# Reading a Two-Helix Binder Against a DUF4426 Domain Protein

The target is a DUF4426 domain-containing protein from Gammaproteobacteria. The binder is a 63-residue minibinder.

Target sequence: MSKFFLVNLIASIMLFSLPSQAEQKAQLGNYEVHYVAFNSTFIPAEVAKIYGLQRSRYNGLINITVLDSKSANKTPVAVNISGTARNLIGNQKNLEFKEIREGESIYYIAELRHSNEETFRFKLTIDDGKSQQLLEFQQKFYVD

Starting binder sequence, the first template: SVEELKAELRQEFQEYIRRELSRLEDDDDDDDDDREQIIAQANFMYQFILRLLERLEEQEKKQ

Every structure and every verdict here is computed; none is measured.

The binder is two helices joined by an aspartate-rich loop. On the target, the site centers on a greasy patch: F42, I43, P44, V47, I50 and Y51 on and beside a helix, with V36, F38, Y107 and I109 on neighboring strands. Charged residues sit around it, notably E102 and D144. In the starting model, the binder's helix 1 lays E12, F13 and Y16 against F42, while R19 and R23 form salt bridges with D144. Helix 2 supplies most of the greasy contacts through F44, M45, F48, I49, L52 and L53, and R55 pairs with E102.

Each variant below is compared with the template, the best design so far.

## 1. E12L, Q14L and L21K

Problem: In helix 1, E12 rests on the target's F42, Q14 has no steady contact and L21 only grazes I13. Is the binder predicted to bind the target better with E12L, Q14L and L21K?

Solution: No, the prediction is worse, and the template stays. The model settles on no reliable pose, so no new contacts can be read. One possible reason is that two extra leucines make helix 1 greasier without a clear place on the target to bury them. The three swaps cannot be separated.

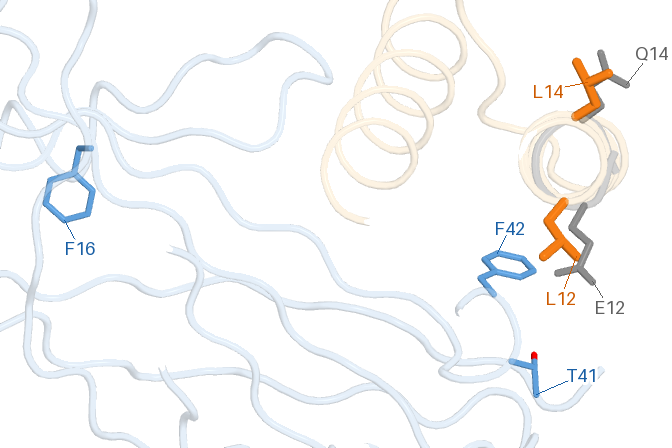
Close-up of E12L and Q14L near the target's F16, T41 and F42, with old side chains gray, new ones orange and target residues blue. Each close-up shows one of several predicted models, with close polar atoms joined by dashes; the text goes by what most predictions agree on, which may be fewer bonds.

## 2. Y16W, L52K and R55W

Problem: Y16 lies on F42. L52 sits among V47, Y51 and E102, and R55 makes a salt bridge with E102. What is the likely effect of Y16W, L52K and R55W together?

Solution: Likely a large loss in predicted binding, so the template stays. No dependable pose emerges. L52K puts a charge where a greasy side chain sat, and R55W removes the charge facing E102; either could plausibly hurt, but the variant doesn't say which swap matters most.

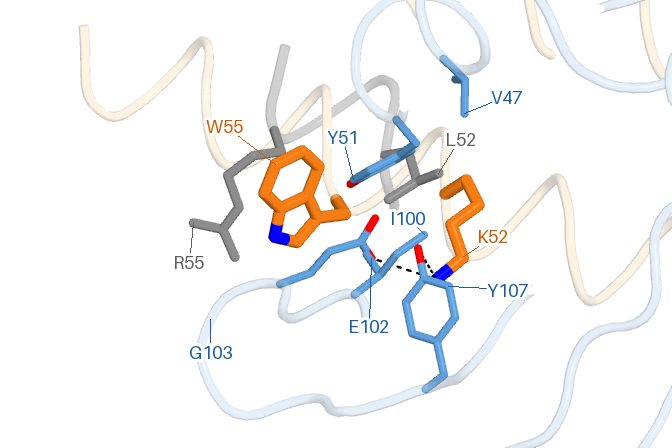
Close-up of L52K and R55W, with the target's V47, Y51, I100, E102, G103 and Y107 drawn.

## 3. F48M

Problem: F48, in helix 2, packs against the target's Y107 and I109. Check whether F48M is predicted to give the target a stronger partner than the template.

Solution: No, a weaker one, and the template stays. This is a single swap, so the predicted loss belongs to it alone. The pose is too uncertain to show what M48 touches. Methionine is greasy but not aromatic, so it probably replaces the flat ring poorly beside Y107.

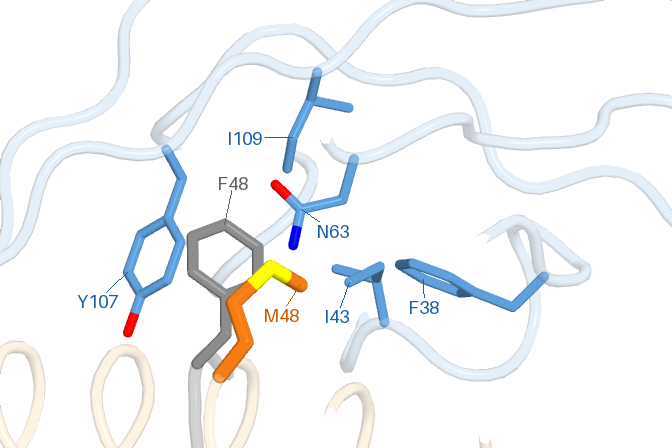
Close-up of F48M, with the target's F38, I43, N63, Y107 and I109 drawn.

## 4. A42N and F44Y

Problem: A42 just brushes the target's F16, while F44 covers H34 and V36. Are A42N and F44Y tolerated without loss of predicted affinity?

Solution: No, some affinity is predicted to be lost, and the template stays. Without a trustworthy pose, the contacts offer no explanation. Both swaps add polarity, but the pair leaves open whether one or both are at fault.

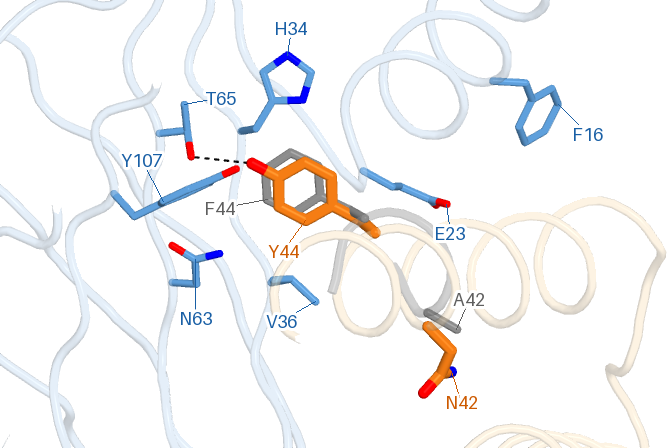
Close-up of F44Y and A42N, with the target's F16, E23, H34, V36, N63, T65 and Y107 drawn.

## 5. F13K and M45I

Problem: F13 in helix 1 and M45 in helix 2 both press on F42, and M45 also reaches F38. Are F13K and M45I expected to increase the affinity of the binder for the target?

Solution: Yes, a large increase is expected, and both swaps enter the template. The pose shifts. K13 still lies along F42, and I45 touches V36 as well as F38 and F42. Elsewhere L5 meets E46, L9 meets F42 and R51 hydrogen-bonds to S105, while L53 leaves P44. Isoleucine's greasy side chain plausibly suits its three greasy neighbors, though the gain belongs to the pair.

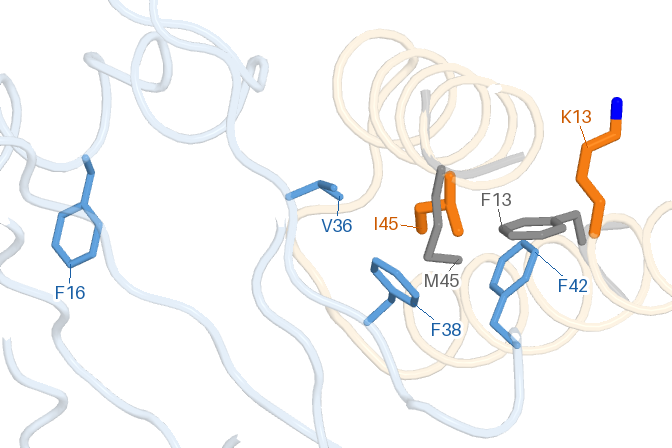
Close-up of M45I and F13K, with the target's F16, V36, F38 and F42 drawn.

## 6. F44Y

Problem: F44 still packs on H34 and V36 in the new template. Is the binder predicted to bind the target better with F44Y alone?

Solution: Yes, better, and Y44 joins the template. Its listed contacts, H34 and V36, are unchanged, so they don't explain the gain. Tyrosine keeps the aromatic ring and adds a polar hydroxyl, which may suit this mixed surface. The same swap sat in a losing pair earlier, but with A42N and on a different template.

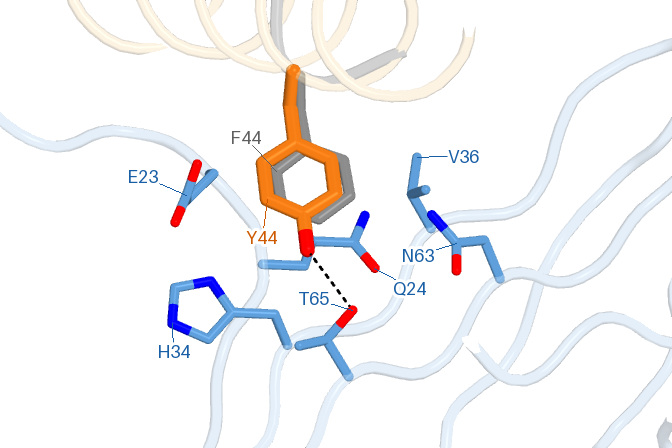
Close-up of F44Y, with the target's E23, Q24, H34, V36, N63 and T65 drawn.

## 7. L5Y, L9V and I45F

Problem: L5 touches E46, L9 touches F42, and I45 is set among V36, F38 and F42. What is the likely effect of L5Y, L9V and I45F?

Solution: Likely a large loss in predicted binding; the template stays. The model finds no firm pose. All three replacements can make greasy contacts, so size is the likelier problem: phenylalanine may be too bulky for the space I45 fills. That remains a guess, since the swaps come together.

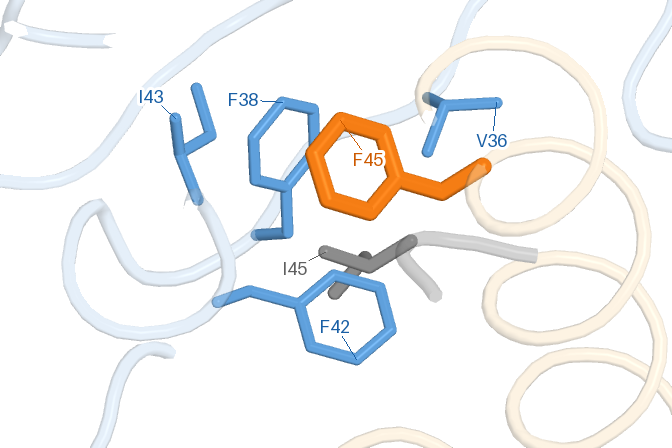
Close-up of I45F, with the target's V36, F38, F42 and I43 drawn.

## 8. R19L, I45L and F48L

Problem: R19 forms a salt bridge with D144. I45 contacts V36, F38 and F42, and F48 now contacts F38, N63, Y107 and I109. Check whether R19L, I45L and F48L are predicted to make a stronger partner than the template.

Solution: No, a weaker one, and the template stays. L19 still touches D144 but without the salt bridge. L45 keeps all three of I45's contacts. L48 holds N63 and Y107 but gives up F38 and I109, and K13 comes away from F42. Leucine's smaller, non-aromatic side chain probably fills the F48 site less well.

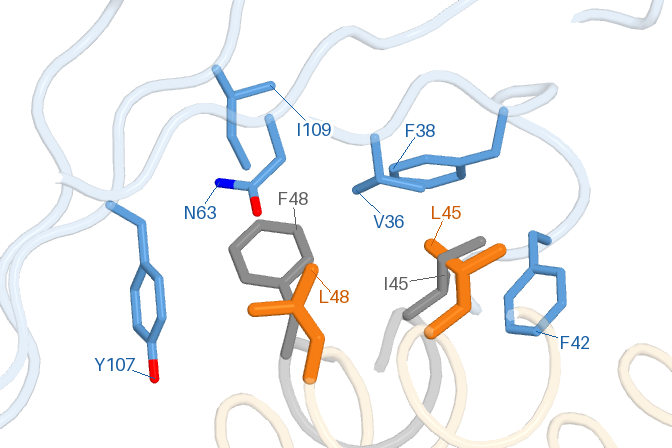
Close-up of F48L and I45L, with the target's V36, F38, F42, N63, Y107 and I109 drawn.

## 9. A40E and I49P

Problem: A40 skims the target's A22, and I49 packs on F42 and I43. Are A40E and I49P tolerated without loss of predicted affinity?

Solution: No, much of the affinity is predicted to be lost, and the template stays. No clear pose survives. Proline disrupts helices, and position 49 lies well inside helix 2, so I49P is the likelier culprit, though A40E is not cleared.

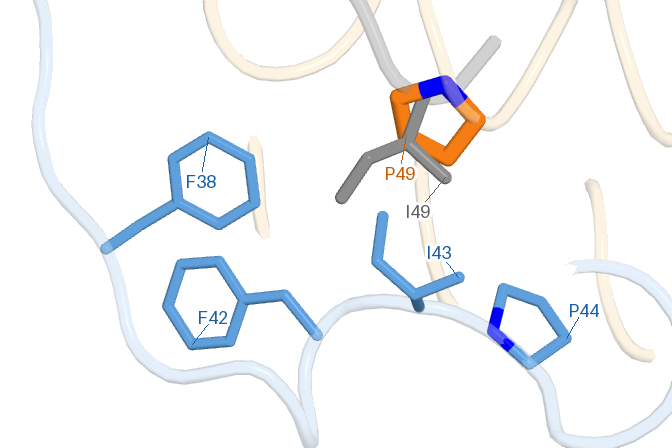
Close-up of I49P, with the target's F38, F42, I43 and P44 drawn.

## 10. D29L

Problem: D29 belongs to the loop between the helices and has no steady contact with the target. Is D29L expected to increase the affinity of the binder?

Solution: No; no real change is expected, and the template stays. L29 has no steady contact either, which probably explains why the swap matters so little.

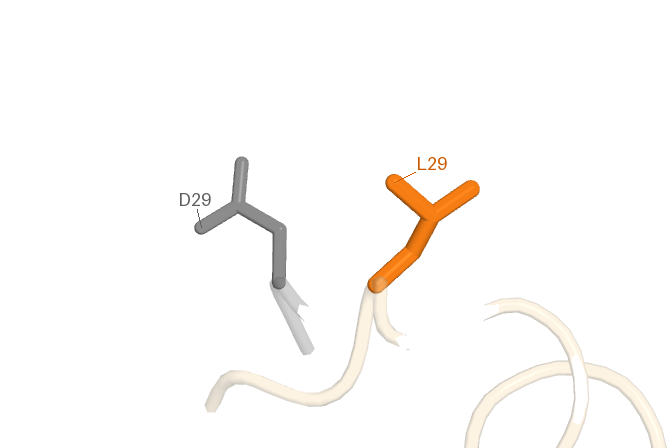
Close-up of D29L, with the old binder laid onto the new pose and no target residue close enough to be drawn.

## 11. R23Y, Y46V and F48T

Problem: R23 packs on Y142 and forms a salt bridge with D144. Y46 barely reaches F42, and F48 contacts F38, N63, Y107 and I109. Is the binder predicted to bind better with R23Y, Y46V and F48T?

Solution: No, far worse, and the template stays. The pose is unresolved. Threonine is small and partly polar, so it probably leaves much of the F48 site unfilled; R23Y also removes the charge facing D144. Their shares of the loss can't be divided.

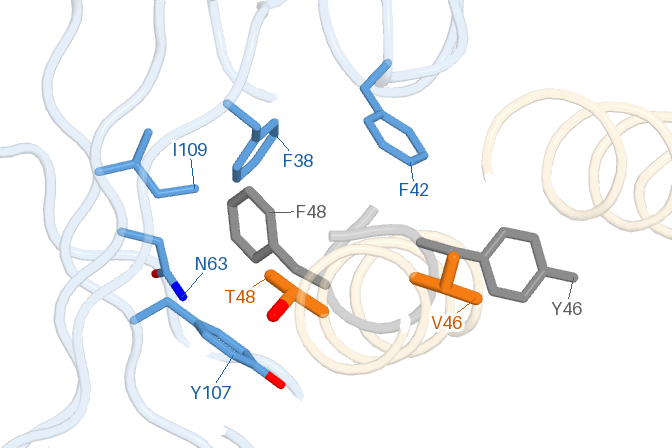
Close-up of F48T and Y46V, with the target's F38, F42, N63, Y107 and I109 drawn.

## 12. I49L

Problem: I49 packs on F42 and I43. What is the likely effect of I49L, a swap between two greasy side chains of equal size?

Solution: Likely a loss in predicted binding, and the template stays. L49 meets the same two residues, and L52 even picks up E102, so the contacts don't explain the drop. The difference in side-chain shape may matter here.

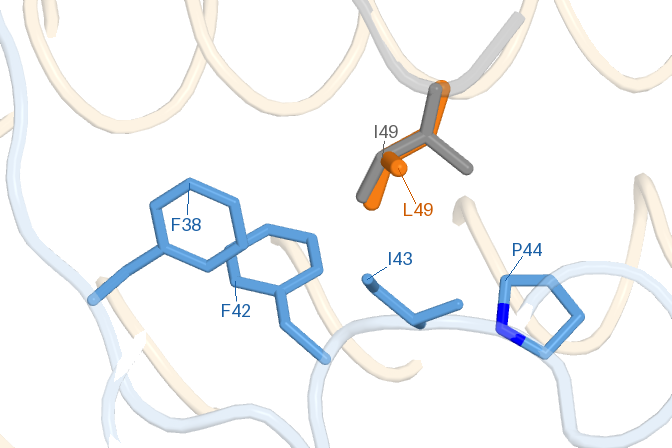
Close-up of I49L, with the target's F38, F42, I43 and P44 drawn.

## 13. R19L, Q41K and R55A

Problem: R19 and R55 make salt bridges with D144 and E102 respectively, while Q41 only skims Q24. Check whether R19L, Q41K and R55A are predicted to give the target a stronger partner than the template.

Solution: Yes, a stronger partner, and all three swaps enter the template. K41 packs on V36 and hydrogen-bonds to Q139 and to the backbone of A37. L19 and A55 still touch D144 and E102, without the salt bridges. E8 and L9 reach P44, and the binder's E12 pairs with the target's R55. The new polar contacts of K41 may outweigh the lost charge pairs, but the gain belongs to the trio.

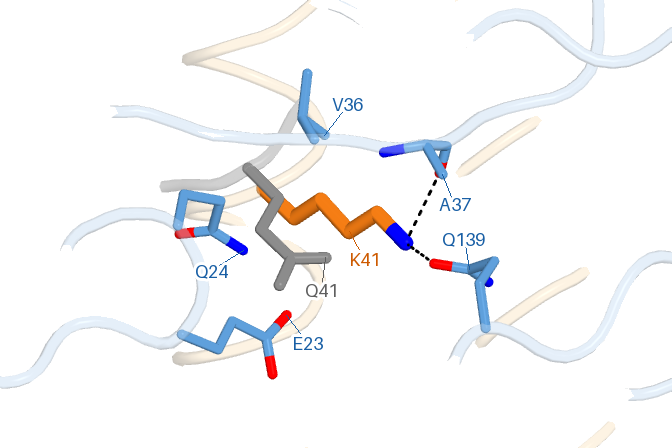
Close-up of Q41K, with the target's E23, Q24, V36, A37 and Q139 drawn.

## 14. E15R and R51H

Problem: E15 has no steady contact, and R51 packs on and hydrogen-bonds to Y107. Are E15R and R51H tolerated without loss of predicted affinity?

Solution: Yes, tolerated with affinity about unchanged; the template stays. R15 hydrogen-bonds to the backbone of D144. H51 keeps both contacts with Y107 and adds E102. Extra contacts bring no predicted gain, perhaps because they lie outside the greasy center.

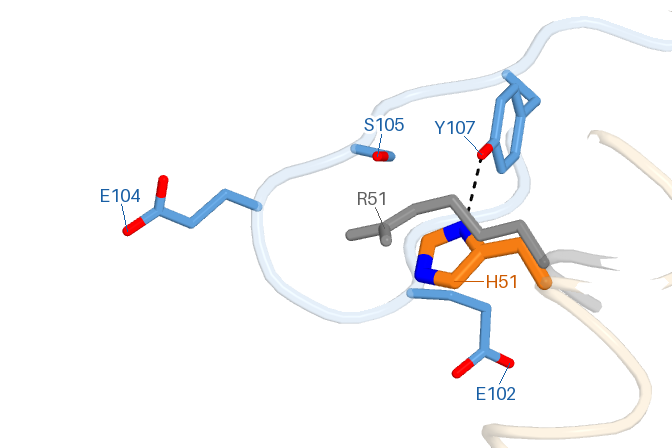
Close-up of R51H, with the target's E102, E104, S105 and Y107 drawn.

## 15. R23A and L52R

Problem: R23 holds Y142 and D144, and L52 is packed among V47, Y51 and Y107. Are R23A and L52R expected to increase the affinity of the binder?

Solution: No; a large decrease is expected, and the template stays. No convincing pose appears. L52R likely places a charge among greasy and aromatic neighbors, while R23A gives up the salt bridge. Either or both may be responsible.

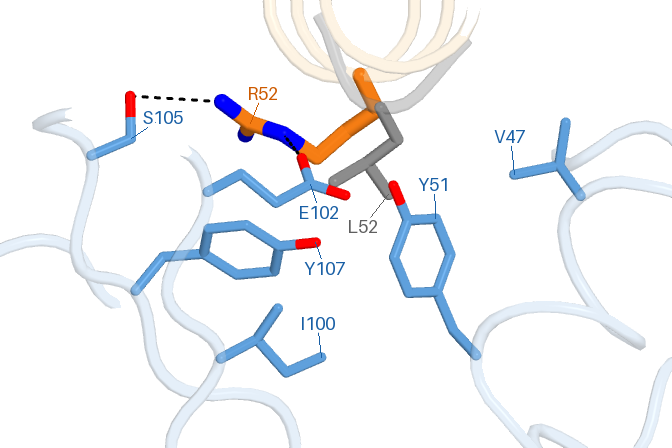
Close-up of L52R, with the target's V47, Y51, I100, E102, S105 and Y107 drawn.

## 16. Y16F, R23H and A42N

Problem: Y16 packs on F42, R23 pairs with D144 and packs on Y142, and A42 grazes F42. Is the binder predicted to bind better with Y16F, R23H and A42N?

Solution: No, worse, and the template stays. F16 adds T41, N42 packs on F42 and I49 reaches P44. H23 keeps Y142 but has a hydrogen bond to D144 in place of the salt bridge. E8 loses P44, and E12 loses both F42 and the target's R55. Weaker charge pairing is a plausible reason, shared among three swaps.

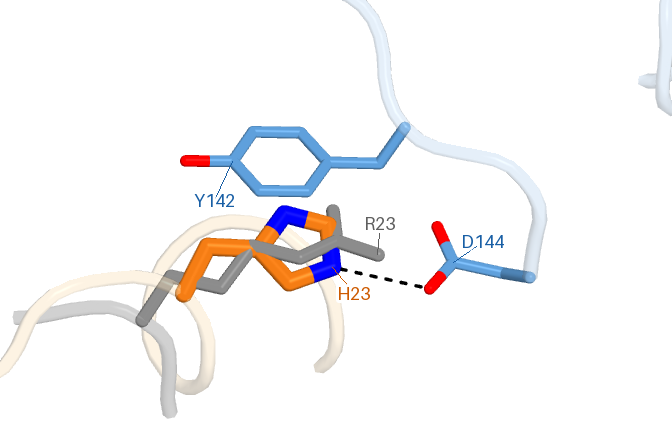
Close-up of R23H, with the target's Y142 and D144 drawn.

## 17. Y16F and K41Y

Problem: Y16 lies on F42, and K41 packs on V36 while hydrogen-bonding to Q139 and the backbone of A37. What is the likely effect of Y16F and K41Y?

Solution: Likely a large loss in predicted binding, and the template stays. F16 still packs on F42. Y41 keeps V36 and the bond to A37's backbone but loses Q139. E8 leaves P44, and both L9 and E12 leave F42. The lost polar contact may contribute, though Y16F shares the blame.

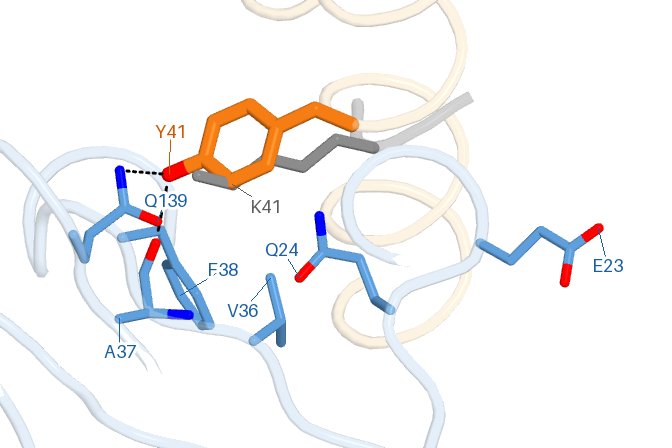
Close-up of K41Y, with the target's E23, Q24, V36, A37, F38 and Q139 drawn.

## What this target wants from a binder

The best design overall is the variant from problem 13, predicted to bind far better than the start. It carries F13K, R19L, Q41K, F44Y, M45I and R55A.

Final binder sequence: SVEELKAELRQEKQEYIRLELSRLEDDDDDDDDDREQIIAKANYIYQFILRLLEALEEQEKKQ

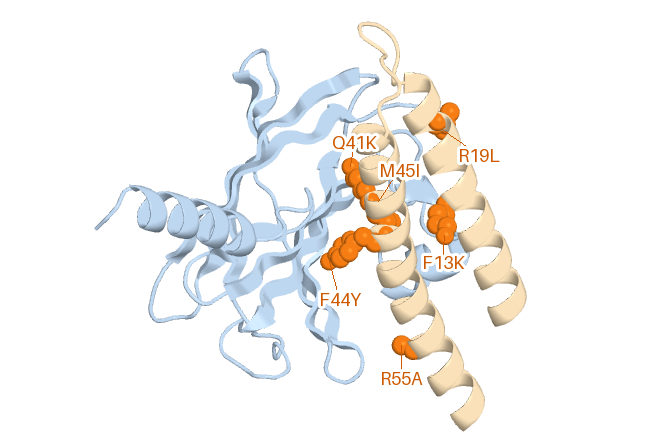
The whole final complex, with the target pale blue, the binder pale orange and the side chains that differ from the start shown as orange spheres.

The predictions favor a greasy helix 2. Position 48 wants phenylalanine: methionine alone loses, and leucine and threonine sit in losing groups. Position 49 wants isoleucine, since even leucine alone loses. Isoleucine at 45 arrives in a winning pair, while leucine and phenylalanine there appear only in losing groups. Position 52 is best left as leucine; both variants that put a charge there fare far worse. Tyrosine at 44 helps on its own in the improved template.

Polar and charged side chains matter around that core. Lysine at 41 comes with a gain, and arginine at 23 looks worth keeping, since tyrosine, alanine and histidine all appear in losing groups. Not every salt bridge is essential: R19L and R55A are both part of a winning trio, although R19L also appears in a losing one. In helix 1, Y16 and E12 are safest unchanged, though no swap there is tested alone.

Avoid proline within helix 2, charge at position 52 and smaller side chains at position 48. Expect little from the loop at D29, and don't count contacts as proof of a gain: some variants keep or add them and still bind no better in the predictions.